The target is a cytochrome b5-like heme/steroid binding domain-containing protein from Fungi incertae sedis.

Target sequence: MGEYTAAEVAKHNKEDDCWVIVNGQVLDVTSFLPDHPGGKKAILLFAGKDATEEFNMLHKPDVVEKYAPESIIGTLKN

Starting nanobody binder, numbered sequentially along the chain: QVQLVESGGGLVQPGRSLRLSCAASGYTISHHIMAWYRQAPGKQRELVASINSVGYARYADSVKGRFTISRDNGKNTVYLQMNSLKPEDTAVYYCNVRYYDYWGQGTQVTVSS

Co-folded model of the target and the binder:
Amino acid sequence: MGEYTAAEVAKHNKEDDCWVIVNGQVLDVTSFLPDHPGGKKAILLFAGKDATEEFNMLHKPDVVEKYAPESIIGTLKN
Amino acid sequence: QVQLVESGGGLVQPGRSLRLSCAASGYTISHHIMAWYRQAPGKQRELVASINSVGYARYADSVKGRFTISRDNGKNTVYLQMNSLKPEDTAVYYCNVRYYDYWGQGTQVTVSS
Repeated sequence: MGEYTAAEVAKHNKEDDCWVIVNGQVLDVTSFLPDHPGGKKAILLFAGKDATEEFNMLHKPDVVEKYAPESIIGTLKN
Repeated sequence: QVQLVESGGGLVQPGRSLRLSCAASGYTISHHIMAWYRQAPGKQRELVASINSVGYARYADSVKGRFTISRDNGKNTVYLQMNSLKPEDTAVYYCNVRYYDYWGQGTQVTVSS
């Protein structure tokens, strides 16, 4: 499991290379985008960014592990 | 045109090893989760292993400790190293871009004494 800074995550901000931060985890959601029930645009608004607040308003805590565990690539570091 | 071409299958005795390859063309796999599935006759296709864009792998319980998925993004290729093969591993093995409908034609693995 890797550790990434917010600046490193920010470089991955495109539909074909899309990372997000959720609850201190770094997710590469590039493969998951077409399978997201809320559509790809909802995730792409946060490409390269921290989406924790918006994620938690809409999802139960276990959604990443249940539906997209392969998207987890590491944790956020300072 | 996206193509996934599996190779490396064959007939082997129990306890032996095989290495499968999946070469992708028409699609760059480097940012994608890649997967191996298998399907035995009369059974549903099952996920065997997946590997994410940074190389972290997940495995079905039935193959943990025996199979290793890996990737070489420079060759646009994914591998499945299968050690300690058992008759229960007999199946057609398919390469897939996870969450996409891109599949290879499969390669047969038969484990028989």

All structures and binding outcomes here are computed, not measured.

## R58N

Is predicted binding lower or higher after R58N? Lower. The binder's Arg58, in CDR2, rests against target Pro69, which the shorter asparagine may not reach. The mutant cannot be placed with confidence, so the starting design remains the parent.

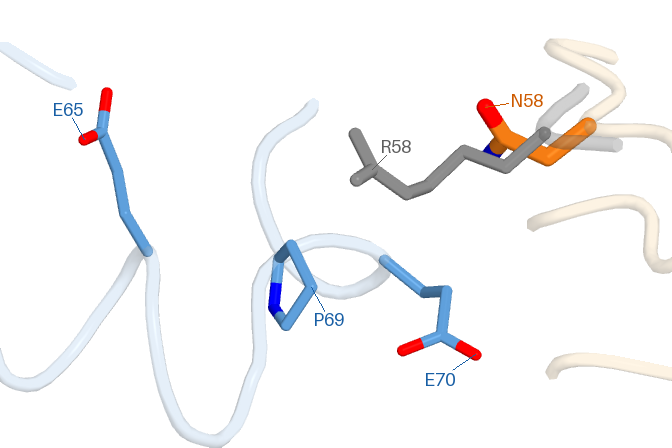
R58N near target Glu65, Pro69 and Glu70, with the old side chain gray, the new one orange and target residues blue. These views use one predicted model apiece and draw its polar contacts as dashes; the text follows the consensus of the predictions, so the two can differ.

## Y99I

Is Y99I predicted to strengthen or weaken binding? To weaken it greatly. Tyr99, in the binder's CDR3, lies against target Ser31, Phe32 and Asp35 and hydrogen-bonds to Glu70. No reliable pose emerges, perhaps because isoleucine offers neither a flat ring nor a polar group.

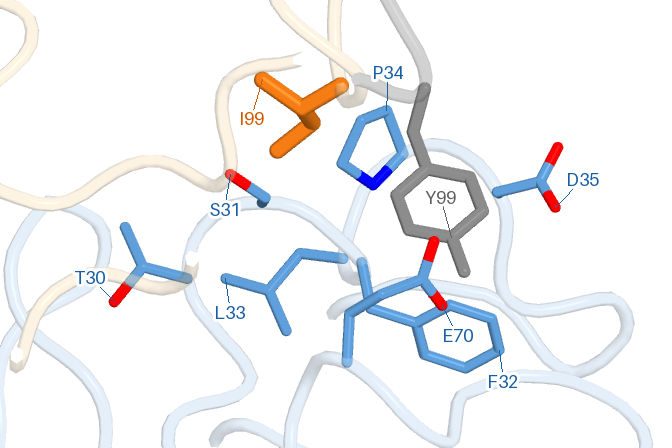
Y99I, overlaid on the parent's pose, near target Ser31, Phe32, Asp35 and Glu70.

## H32L/Y56N

Does H32L/Y56N help or harm predicted binding? It harms it. The binder's His32, in CDR1, hydrogen-bonds to target Ser31. Its Tyr56, in CDR2, touches target Met1 and Ile73 and hydrogen-bonds to the backbone of Met1 and Gly2. The mutant's pose is uncertain, and either substitution could be responsible.

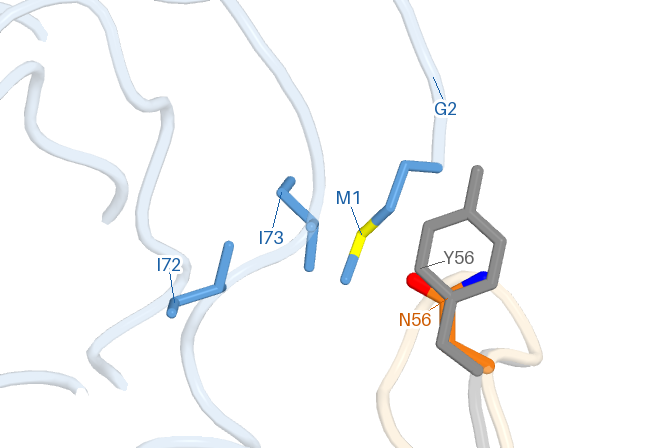
Y56N near target Met1, Gly2 and Ile73.

## H31K/V54L

Is H31K/V54L expected to retain, exceed or fall short of the parent's binding? It falls far short, with no dependable pose. The binder's His31 sits against target Asp16 and Asp17, and its Val54 against target Ile73. Lysine would seem to suit those acids, but either longer side chain may fit poorly.

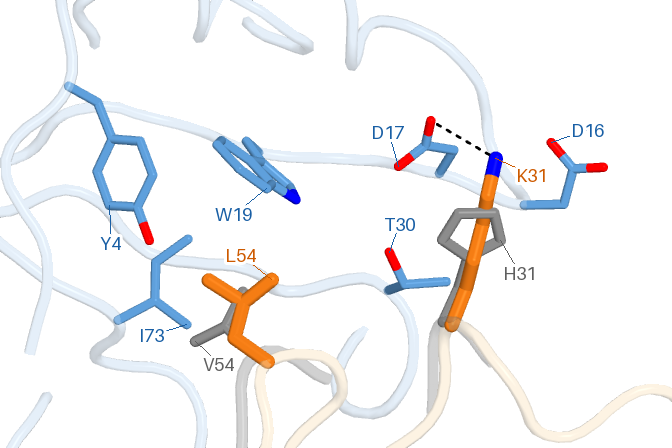
H31K/V54L near target Asp16, Asp17 and Ile73.

## H32L/Y56D

Does modelled binding rise or fall with H32L/Y56D? It falls, and the binder's placement is unclear. Leucine cannot reproduce the hydrogen bond to target Ser31, while aspartate puts a charge beside the nonpolar target Met1 and Ile73. Either might matter.

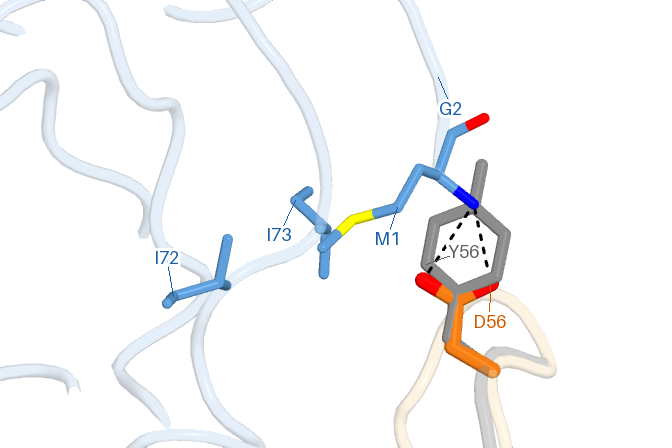
Y56D near target Met1, Gly2 and Ile73.

## Y56E

Should Y56E strengthen or weaken binding in the prediction? It weakens it, showing that a substitution at binder position 56 can be costly alone. There is no trustworthy pose, but glutamate is plausibly a poor substitute for a ring lying against target Met1 and Ile73.

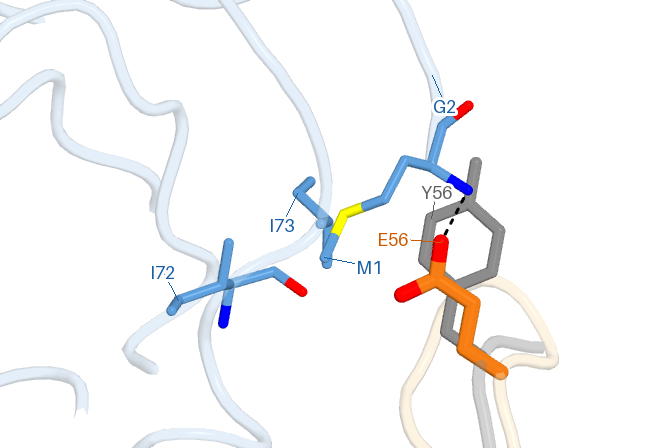
Y56E near target Met1, Gly2 and Ile73.

## H32L/Y100H

Is H32L/Y100H predicted to help or harm binding? Neither, really, and the parent stays. The binder's Leu32 touches target Ser31 without histidine's hydrogen bond. In CDR3, Tyr100 lies against target Ser31 and Pro34, whereas His100 hydrogen-bonds to the Ser31 backbone. The binder's Tyr99 also gains contact with target Ala68. Gains and losses may cancel.

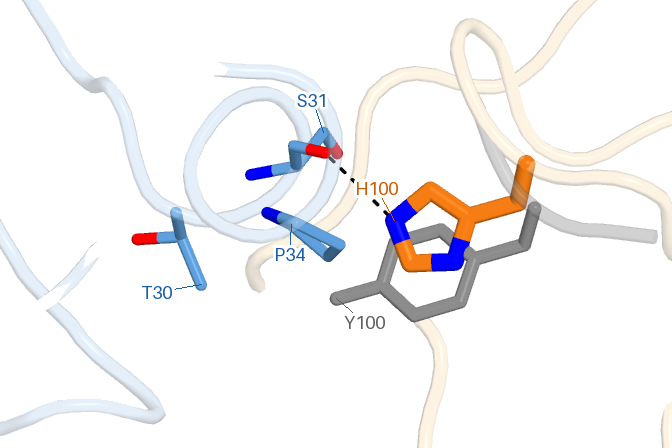
Y100H near target Thr30, Ser31 and Pro34.

## N52Y/R58K

Does N52Y/R58K match, exceed or fall short of the parent's computed binding? It falls far short and cannot be placed reliably. The binder's Asn52, in CDR2, hydrogen-bonds to the backbone of target Glu70 and Ile72, where tyrosine may be too bulky. Lys58 keeps the charge but could alter the fit against target Pro69.

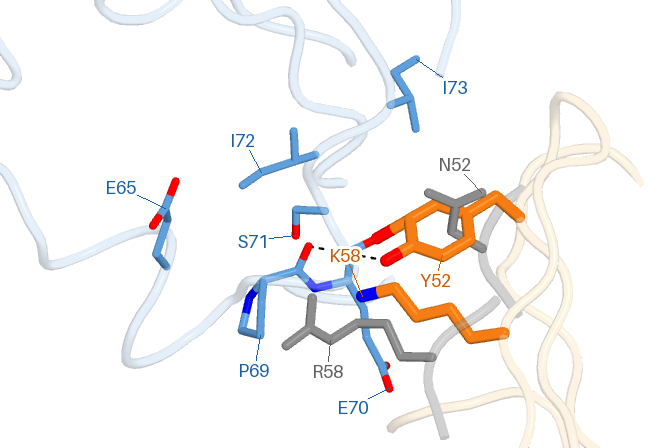
N52Y/R58K near target Pro69, Glu70 and Ile72.

## Y99H

Is predicted binding lower or higher after Y99H? Higher, and this mutant becomes the parent. The binder's His99 keeps tyrosine's contacts with target Ser31, Phe32 and Asp35, but hydrogen-bonds to Asp35 instead of Glu70. A smaller polar ring appears to suit this spot, preserving the packing while pairing with the neighboring acid.

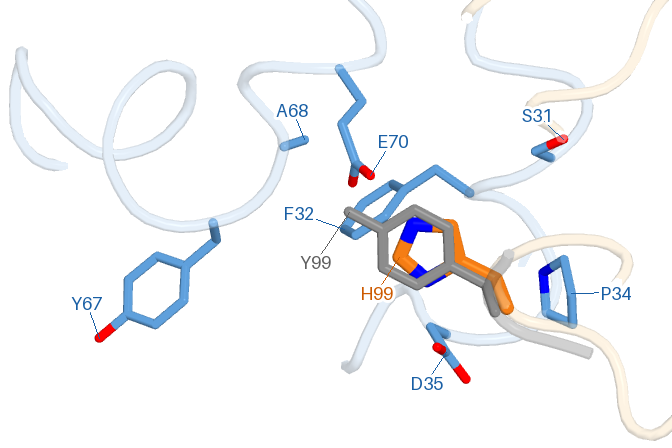
Y99H near target Ser31, Phe32, Asp35 and Glu70.

## S50E/Y100F

Is S50E/Y100F expected to strengthen or weaken binding? To weaken it sharply, leaving the pose unresolved. In the new parent, the binder's Ser50 hydrogen-bonds to target Glu70, and its Tyr100 to the backbone of target Thr30. Glutamate may repel Glu70, and phenylalanine lacks tyrosine's hydroxyl, so both are suspects.

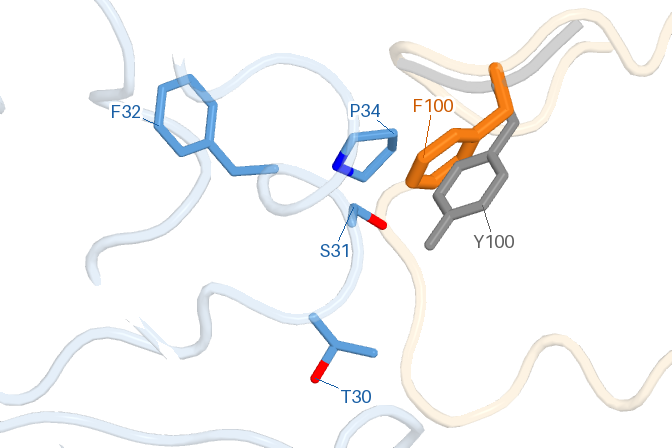
Y100F, overlaid on the parent's pose, near target Thr30, Ser31 and Pro34.

## N52L

Does N52L help or harm modelled binding? It harms it badly, and no convincing pose emerges. Leucine is close to asparagine in size but cannot hydrogen-bond to the backbone of target Glu70 and Ile72. This suggests that the amide of the binder's Asn52 is an anchor.

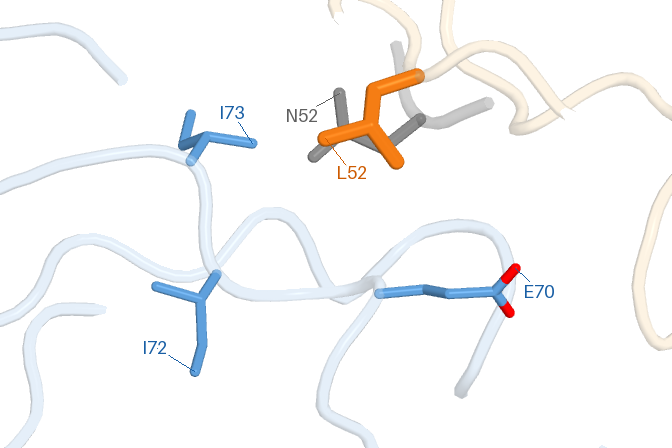
N52L near target Glu70, Ile72 and Ile73.

## Y56G/R58D

Will Y56G/R58D keep, exceed or fall short of the parent's predicted binding? It falls far short, with its placement in doubt. The parent's Tyr56 touches target Met1, and its Arg58 touches target Pro69 and Glu70. Glycine removes a side chain, while aspartate may bring like charges together.

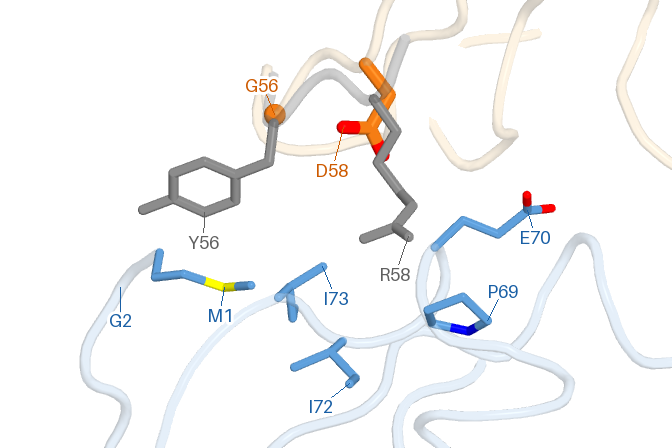
Y56G/R58D near target Met1, Pro69 and Glu70.

## H32L/Y56D with His99

Is computed binding lower or higher after H32L/Y56D on this parent? Much lower. The binder's Leu32 only grazes target Ser31, and its Asp56 trades packing on target Met1 for a hydrogen bond to that residue's backbone.

The binder also loses hydrogen bonds from His31 to target Asp17 and from Tyr100 to the target's Thr30 backbone, along with Arg98's packing on target Glu70. The new bond apparently cannot offset this wider loosening.

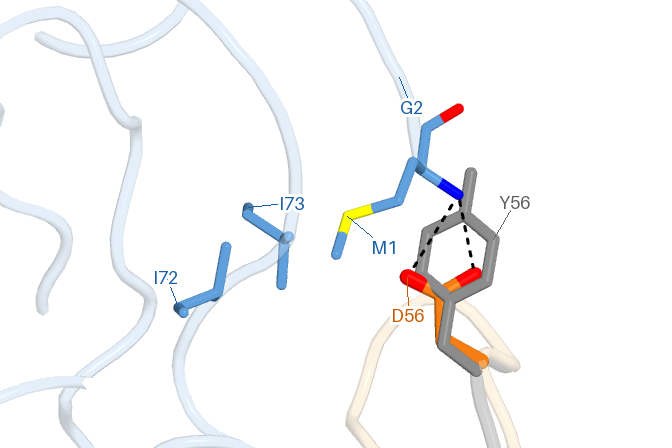
Y56D near target Met1, Gly2 and Ile73.

## R58L/Y100F

Is R58L/Y100F predicted to strengthen or weaken binding? To weaken it considerably. The binder's Leu58 still touches target Pro69 and Glu70, and its Phe100 still touches target Ser31 and Pro34. However, the hydrogen bond to the Thr30 backbone disappears, as does the packing of binder Arg98 on Glu70. Nonpolar contact alone seems insufficient at one or both positions.

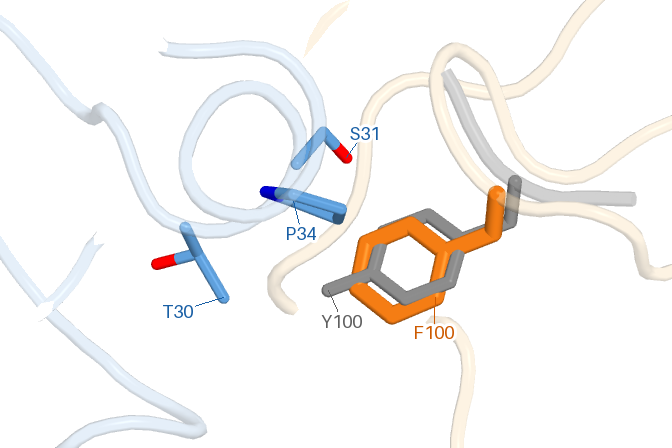
Y100F near target Thr30, Ser31 and Pro34.

## Y56P/R58L

Would Y56P/R58L help or harm predicted binding? It harms it severely, and the pose is uncertain. Proline may distort the binder's CDR2 beside target Met1, while leucine removes a positive charge near target Glu70. Their effects cannot be separated.

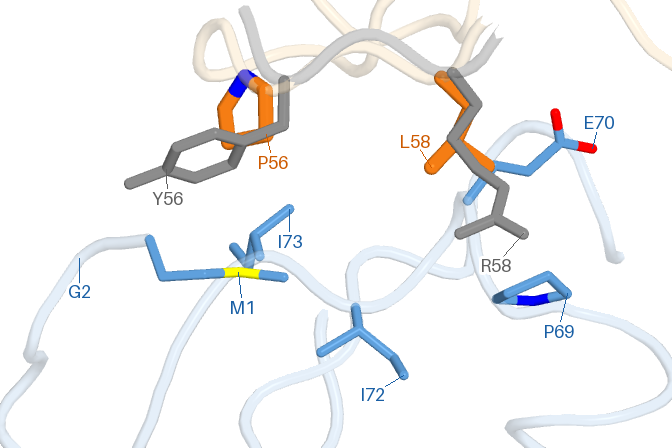
Y56P/R58L near target Met1, Pro69 and Glu70.

## R58K/R98H

Does R58K/R98H retain, exceed or fall short of the parent's modelled binding? It falls far short and has no clear pose. The binder's Arg98, in CDR3, forms a salt bridge with target Glu70 that a shorter, mostly neutral histidine is unlikely to maintain. Lys58, replacing the arginine against target Pro69 and Glu70, may contribute too.

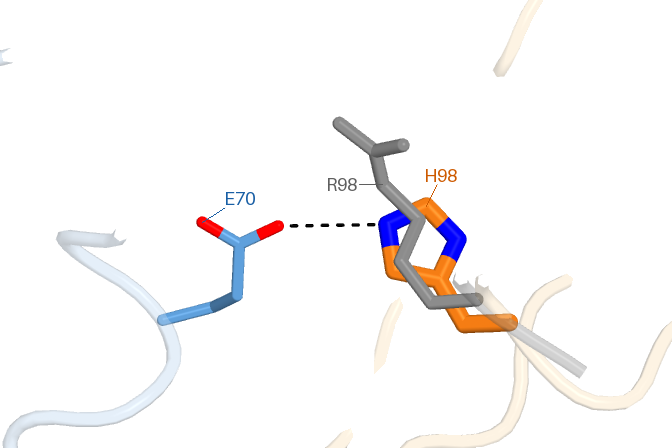
R98H near target Glu70.

## T28S/Y100Q

Is expected binding lower or higher after T28S/Y100Q? Higher, so both substitutions enter the parent. Binder position 28 makes no lasting target contact before or after. Gln100 keeps the contact with target Pro34 and hydrogen-bonds to the backbone of Ser31 instead of Thr30.

The gain comes even though binder His31 loses its hydrogen bond to target Asp17 and binder Arg98 its packing on target Glu70. Glutamine's flexible amide may suit the exposed backbone, but neither substitution is tested alone.

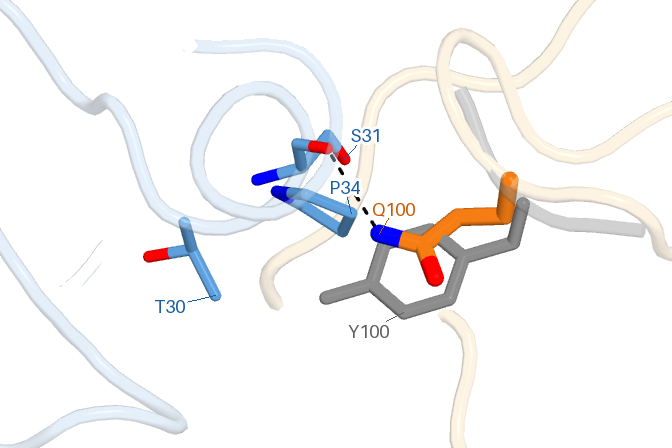
Y100Q near target Thr30, Ser31 and Pro34.

## Y27R

Is Y27R predicted to strengthen or weaken binding? To weaken it. Neither residue at this CDR1 position touches the target steadily. The binder's His31 regains its hydrogen bond to target Asp17, but its His32 loses contact with target Thr30, and its Gln100 no longer bonds to the target's Ser31 backbone. The effect is probably indirect, perhaps through loop shape.

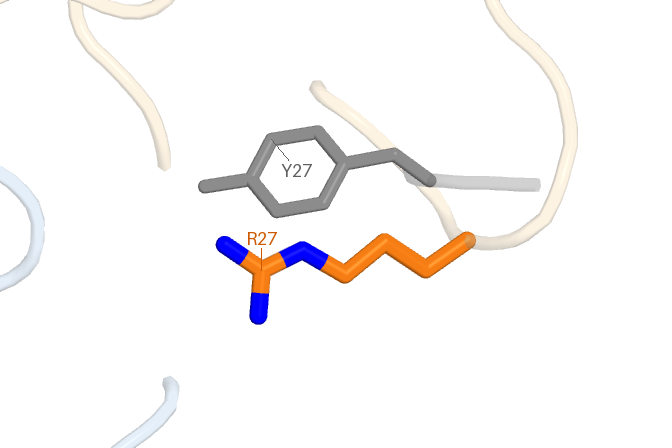
Y27R, with no target residue close enough to be drawn.

## G55S/Y56V

Does G55S/Y56V help or harm computed binding? It helps, and both substitutions are kept. Binder position 55 has no persistent target contact either way, and Val56 rests against target Met1 as tyrosine does. A compact nonpolar side chain may suffice here, or serine may steady CDR2, but the contacts do not explain the gain.

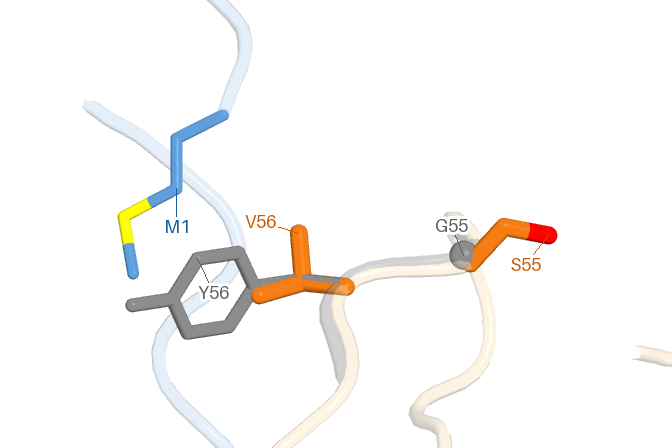
G55S/Y56V near target Met1.

## What the target wants

The best design carries T28S/G55S/Y56V/Y99H/Y100Q. It has a confidently modelled interface and is predicted to bind far better than the starting nanobody.

Final sequence: QVQLVESGGGLVQPGRSLRLSCAASGYSISHHIMAWYRQAPGKQRELVASINSVSVARYADSVKGRFTISRDNGKNTVYLQMNSLKPEDTAVYYCNVRHQDYWGQGTQVTVSS

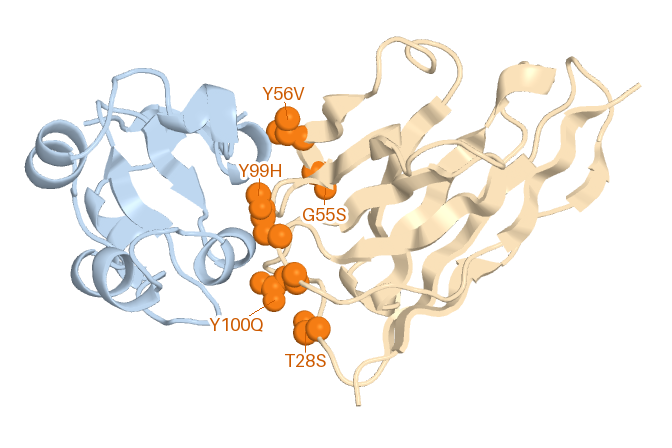
The final complex, with the target pale blue, the binder pale orange and side chains that differ from the start as orange spheres.

Along the target helix from Thr30 to Asp35, the predictions favor polar side chains that both pack and hydrogen-bond. The binder's His99, the only gain traced to a single substitution, pairs with target Asp35. Its Gln100 and His32 and the backbone of its Ile33 all bond to target Ser31, while its His31 rests against target Asp17 and Thr30.

Around target Pro69 to Ile73, they favor keeping the binder's Asn52 for backbone hydrogen bonds, Arg98 for the Glu70 salt bridge and Arg58 against Pro69. Nonpolar binder residues Val54 and Val56 cover target Ile73 and Met1, and binder Ser53 hydrogen-bonds to target Asp28.

In the binder, the predictions disfavor leucine at 52, isoleucine at 99, glutamate at 56, asparagine at 58 and arginine at 27, even though that last position makes no steady contact. On the weaker evidence of paired substitutions, they also discourage phenylalanine at 100 and acidic side chains at 50 or 58, beside target Glu70.